Researcher: The target is a bacterial DUF2288 domain-containing protein.

Target sequence: MPDLRAELIANLDESEWEWLIPHVKRDAVILVTPKLNLLDVGIAIAGDKISEVQQWIDQQLLAKPSTVQLGEWNANPNKRFSTLIIQPYVLIQEIPTTSE

Starting nanobody sequence: EVQLVESGGGVVQPGRSLRLSCAASGFLISLSTMHWVRQAPGKGLEWIGNIPGWSNINYNPSLKSLVTISRDDSTNTLYLQMNSLRAEDTAIYYCARTDPLSTYDPYDIDSMAYWGKGTLVTVSS

Modeller: All structures and changes in binding here are computed predictions, with no measurement to confirm them.

Researcher: Numbering each chain sequentially, what does P100L do? This proline in the binder's CDR3 makes a backbone-to-backbone hydrogen bond with target Q87.

Modeller: It is predicted to weaken binding greatly compared with the starting design, our template. The mutant has no reliable pose, so its contacts are unknown. Proline restricts the backbone, and may hold the loop in a shape that suits Q87.

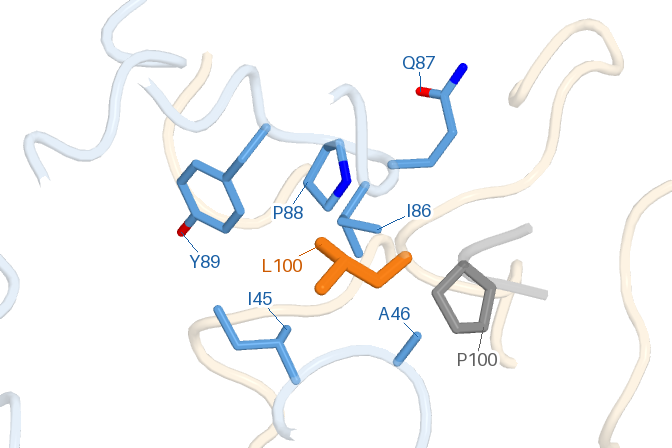
P100L is laid onto the template's pose, with the old side chain gray, the new one orange, and target residues including A46, I86 and Q87 blue. These views use one predicted model apiece and draw its polar contacts as dashes; the discussion ignores those that don't recur across predictions.

Researcher: And W54L in CDR2? The tryptophan lies against target D27, I30, K64 and Y89, and hydrogen-bonds to Y89 through both backbone and side chain.

Modeller: That is expected to hurt, and the binder cannot be placed with confidence. Leucine is smaller and has no side-chain donor, so it probably cannot replace the broad indole ring.

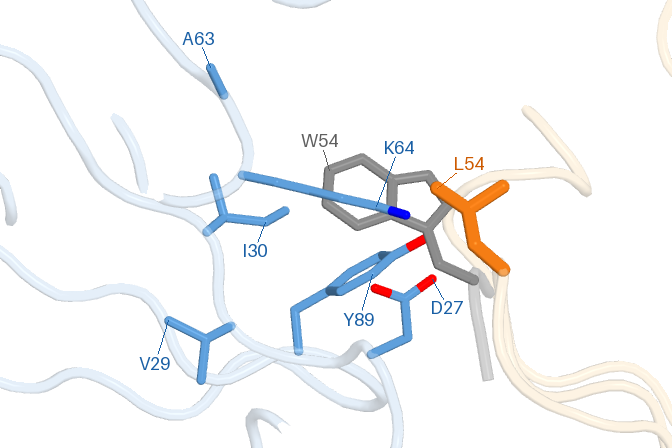
W54L is shown with target D27, I30, K64 and Y89.

Researcher: What about P100I, at the proline bonded to target Q87?

Modeller: It comes out far behind in the prediction, with no dependable pose. Isoleucine branches close to the backbone, but presumably does not reproduce the constraint of proline's ring.

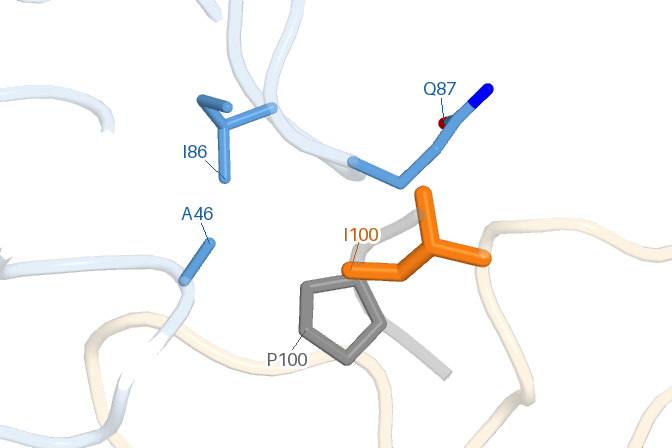
P100I is overlaid on the template's pose beside target A46, I86 and Q87.

Researcher: P100Y puts an aromatic ring at that same contact with target Q87. How does it fare?

Modeller: It is predicted to weaken binding. Its placement is uncertain, so contacts cannot explain the result, though the loop may again miss its proline.

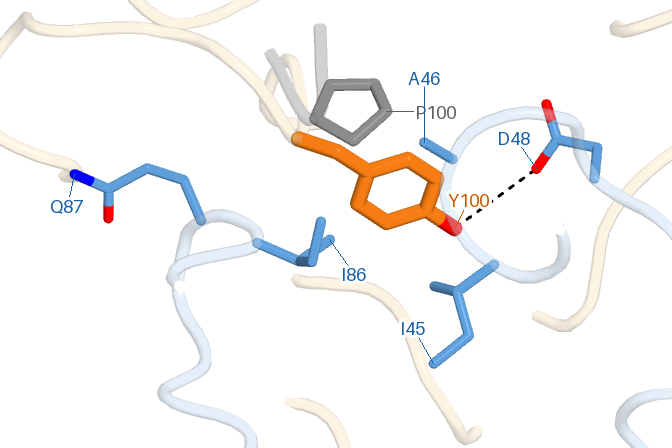
P100Y appears with target A46, D48, I86 and Q87.

Researcher: Binder G53, in CDR2, only grazes target P88 and Y89. What happens with G53V?

Modeller: The edit is expected to hurt badly, and no trustworthy pose emerges. Glycine fits tight spaces and allows unusual backbone angles, either of which could matter here despite its light contact.

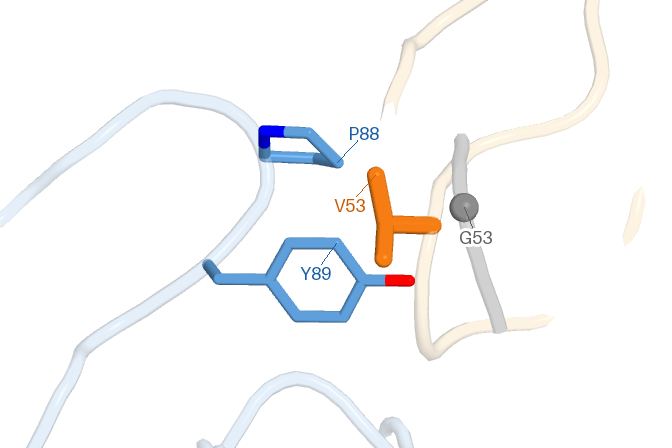
G53V is superimposed on the template's pose near target P88 and Y89.

Researcher: Binder S32, in CDR1, only grazes target P88. What happens with S32R?

Modeller: It is predicted to strengthen binding greatly, and becomes the template. The arginine hydrogen-bonds to the backbone of target I45 and A46 and forms a salt bridge with D48. Its long, positive side chain likely suits a spot where helix carbonyls lie beside an acidic residue. Binder P52 also gains packing against target P88, and binder L101 against target E7.

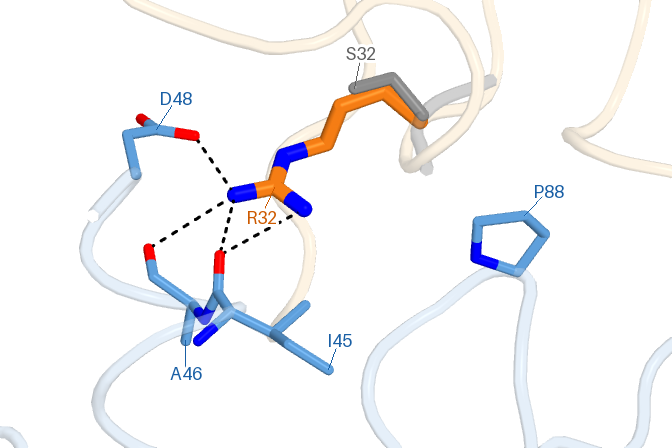
S32R is shown with target I45, A46, D48 and P88.

Researcher: With R32 in the binder, how does P100Y do? The proline still has its backbone bond to target Q87.

Modeller: This mutant comes out far behind the new template in the prediction. The tyrosine keeps that bond, rests against target L4, L8 and A46, and hydrogen-bonds to E7. Binder W54 gains contact with target A63, while binder L101 loses target L8. The added contacts may fail to repay the loss of proline's rigidity.

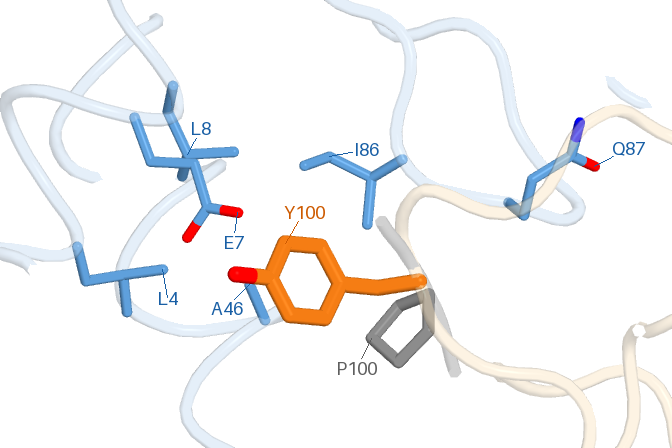
P100Y is drawn among target L4, E7, L8, A46 and Q87.

Researcher: In CDR3, R97 forms a salt bridge with target D48. What does R97N do?

Modeller: It is expected to hurt considerably. Asparagine makes no lasting contact with the target, although binder P100 now meets target A46. A short, neutral side chain cannot replace the charge pair, and target D48 appears to favor having both binder arginines nearby.

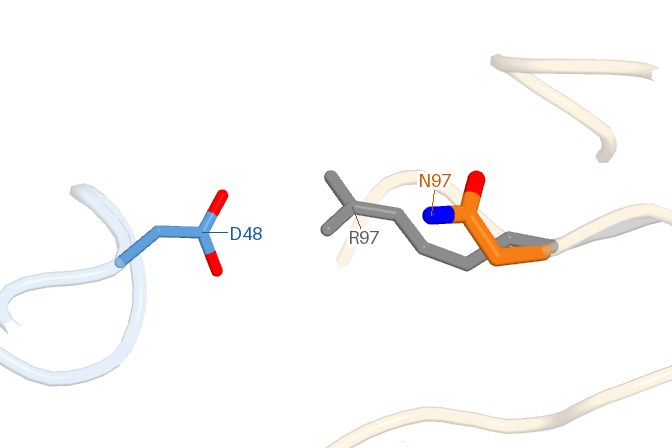
R97N is shown beside target D48.

Researcher: How about P100K, which puts a positive charge where proline bonds to target Q87?

Modeller: Binding is predicted to weaken sharply, and the pose is unresolved. Aliphatic, aromatic and charged replacements all fall behind, which suggests that the backbone shape set by proline is what counts.

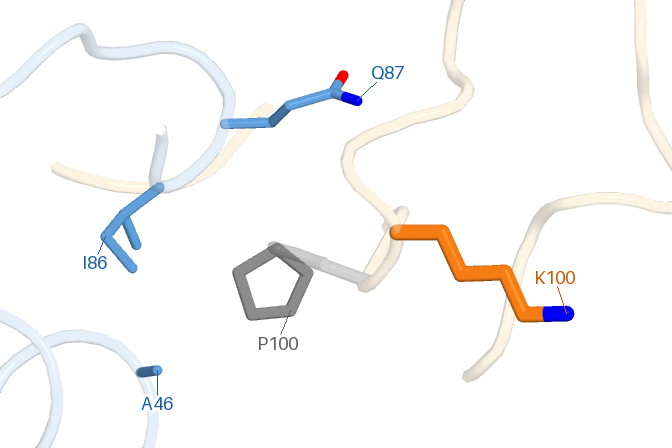
P100K is laid onto the template's pose with target A46, I86 and Q87.

Researcher: And L31N in CDR1, where the leucine sits against target Y89?

Modeller: The prediction puts it far behind, without a reliable placement. Asparagine is similar in size but polar, and its amide is probably costly to bury on this largely hydrophobic patch.

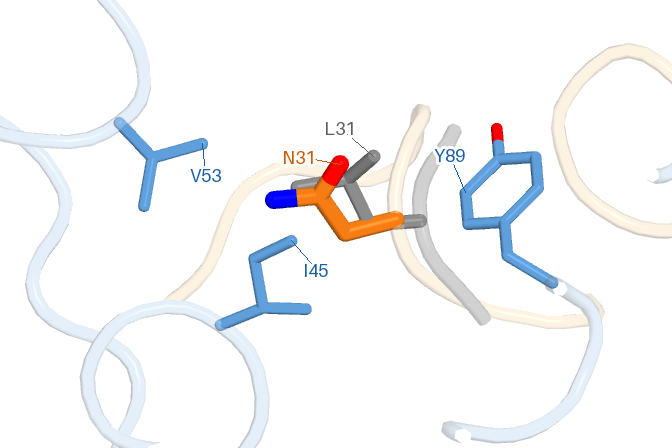
L31N appears with target I45, V53 and Y89.

Researcher: Next door, binder S30 hydrogen-bonds through its backbone to target Y89. What does S30L do?

Modeller: It is expected to help, and joins S32R in the template. The backbone bond stays. Binder L31 shifts its packing from target Y89 to V53, binder W54 loses its side-chain bond to target Y89, and binder L101 leaves target E7. The new leucine adds no contact of its own, so the cause is unclear, though it may change how CDR1 settles.

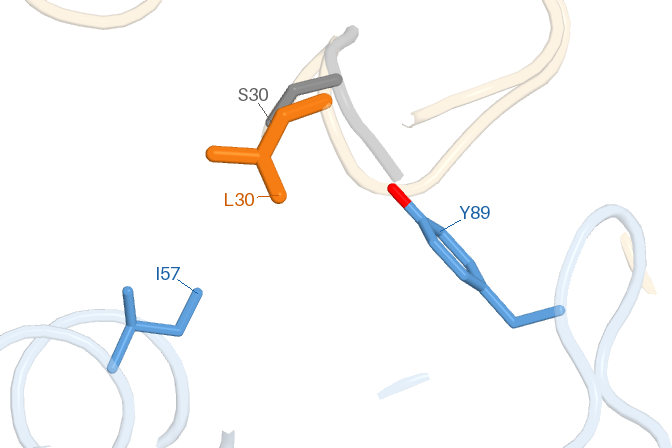
S30L is shown with target I57 and Y89.

Researcher: T103 in CDR3 has no persistent contact with the target. What about T103Y?

Modeller: Predicted binding is about the same, so the template keeps threonine. The tyrosine just brushes target N11, probably too lightly for its extra surface to matter.

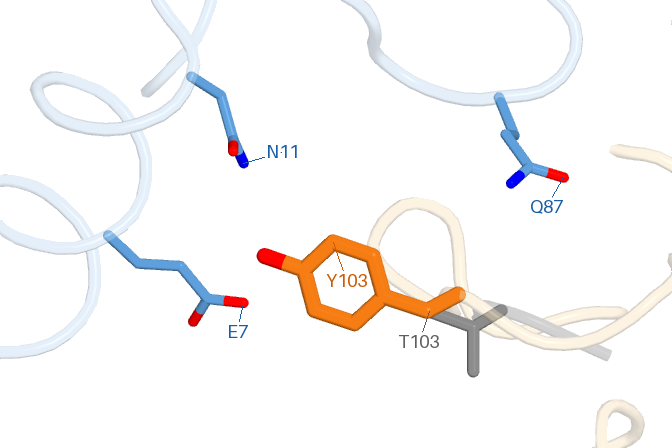
T103Y is drawn with target E7, N11 and Q87.

Researcher: In this template, binder R32 bonds to the backbone of target I45 and pairs with D48. How does R32K compare?

Modeller: It comes out behind in the prediction. Lysine retains both interactions, and binder P100 gains packing against target A46, so the contacts alone don't explain the drop. Arginine's flat guanidinium group may bridge the carbonyl and the carboxylate with better geometry.

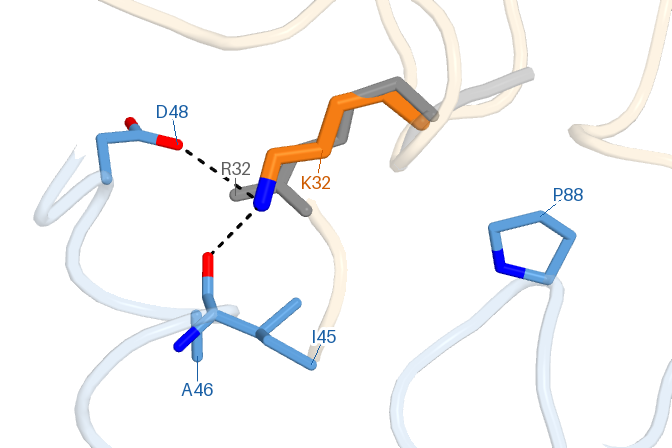
R32K appears beside target I45, A46, D48 and P88.

Researcher: What does G53I do, at the glycine that lightly touches target P88 and Y89?

Modeller: It is predicted to weaken binding substantially. Isoleucine presses against target I30 and Y89 and bonds to Y89 through its backbone, and binder R32 and T33 also gain bonds to that tyrosine. However, binder L30 and W54 lose their backbone bonds to it, and binder P52 loses target P88. The added bulk seems to force a less favorable arrangement.

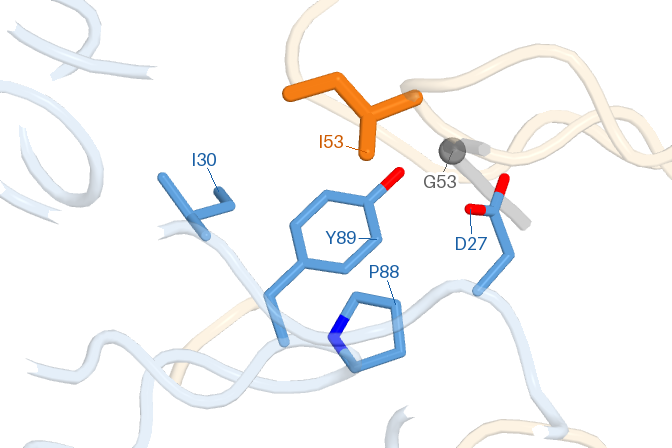
G53I is shown among target D27, I30, P88 and Y89.

Researcher: And G26A? That CDR1 glycine skims target D48 and I50.

Modeller: It is expected to make little difference, and is not carried forward. Alanine makes the same faint contacts, suggesting that this position has room for a methyl group but gains nothing from it.

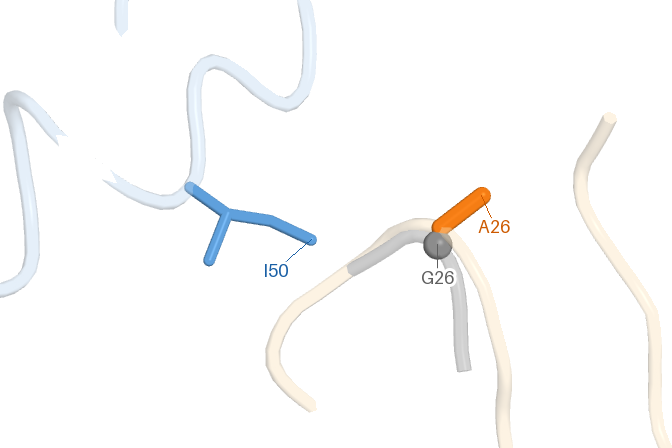
G26A is drawn beside target I50.

Researcher: In CDR2, P52 rests against target P88. What happens with P52V?

Modeller: This mutant comes out ahead in the prediction and becomes the template. Valine keeps the contact with target P88. Binder G53 gains a backbone bond to target Y89, and binder W54 gains bonds to the backbone of target D27 and V29, while binder S55 loses its bond to the backbone of target R26. Removing this proline's constraint may let CDR2 line up better with its partners.

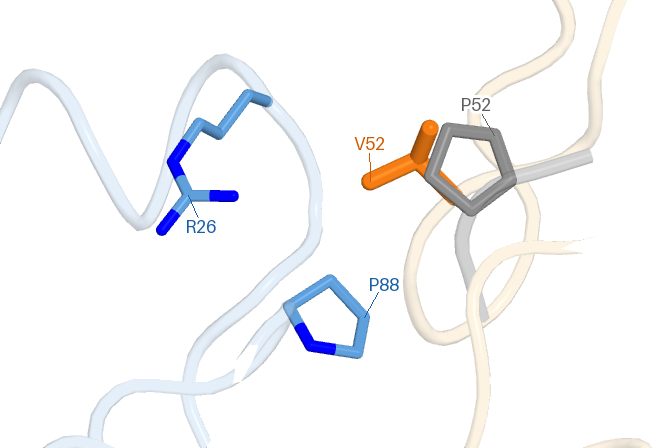
P52V is shown with target R26 and P88.

Researcher: Binder G53 now hydrogen-bonds through its backbone to target Y89. How does G53K fare?

Modeller: It is predicted to weaken binding greatly, and the pose is too uncertain to give contacts. Lysine, like valine and isoleucine, probably needs more room than this spot offers or disfavors the backbone angles that glycine allows.

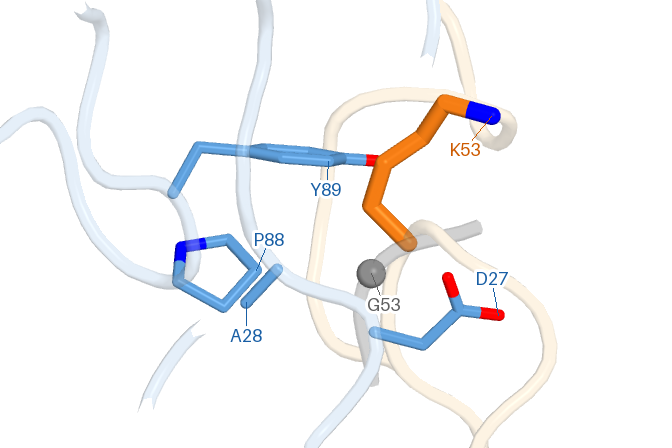
G53K is overlaid on the template's pose near target D27, A28, P88 and Y89.

Researcher: What about W54R? The tryptophan now lies against target D27, I30, A63, K64 and Y89, with hydrogen bonds to D27, V29 and Y89.

Modeller: That is expected to hurt. Arginine still bonds to those residues and adds a salt bridge with target D27, but no longer packs against I30 or A63. Binder L31 also loses target V53, and binder G53 and S55 lose their backbone bonds to target Y89 and D27, respectively. Together with the leucine mutant, this suggests that the site favors a broad aromatic surface.

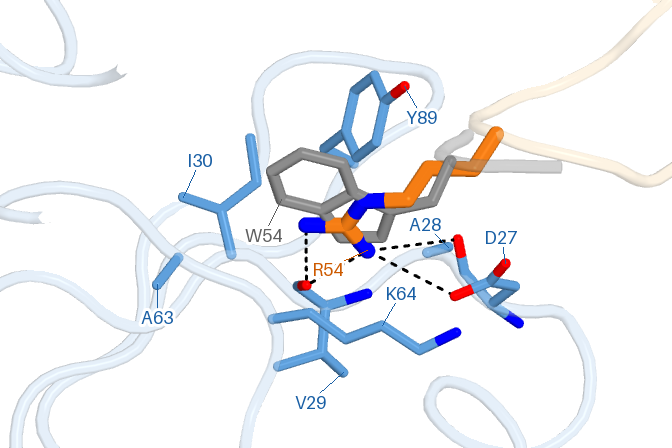
W54R appears among target D27, V29, I30, A63, K64 and Y89.

Researcher: Which design is best overall?

Modeller: The one carrying S32R, S30L and P52V. It comes out far ahead of the start in the prediction, and its interface is modelled with confidence.

Final sequence: EVQLVESGGGVVQPGRSLRLSCAASGFLILLRTMHWVRQAPGKGLEWIGNIVGWSNINYNPSLKSLVTISRDDSTNTLYLQMNSLRAEDTAIYYCARTDPLSTYDPYDIDSMAYWGKGTLVTVSS

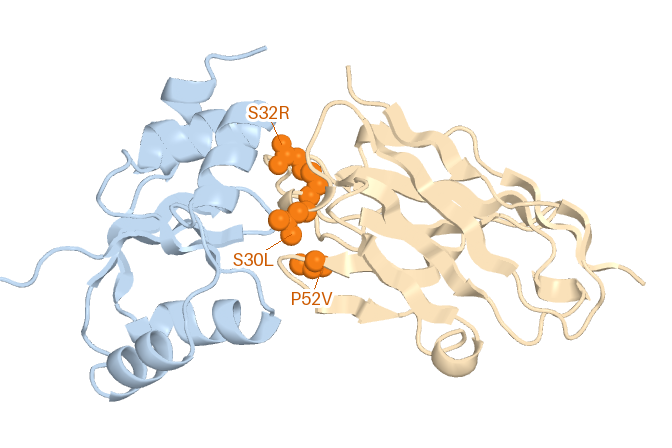
The whole final complex is shown with the target pale blue, the binder pale orange, and the side chains changed by S30L, S32R and P52V as orange spheres.

Researcher: So what does this target want from a binder?

Modeller: The predictions favor arginines at binder positions 32 and 97, both paired with target D48, with R32 also reaching the backbone of target I45 and A46. Beside them they favor a hydrophobic CDR1, with leucine at 30 and with L31 against target I45 and V53. Binder F27 and L28 add packing in the model, though no mutant tests them.

In CDR2, they favor valine at 52 against target P88, glycine at 53 beside target Y89, and tryptophan at 54 spread across target D27, I30, A63, K64 and Y89. In CDR3, they favor proline at 100, backbone to backbone with target Q87.

The edits to avoid, by these predictions, are adding bulk at binder position 53, replacing P100 or W54, making L31 polar, removing the charge of R97, and trading R32 for lysine. Extra contacts are not expected to help if they come at the cost of the loop shapes that appear to hold this interface together.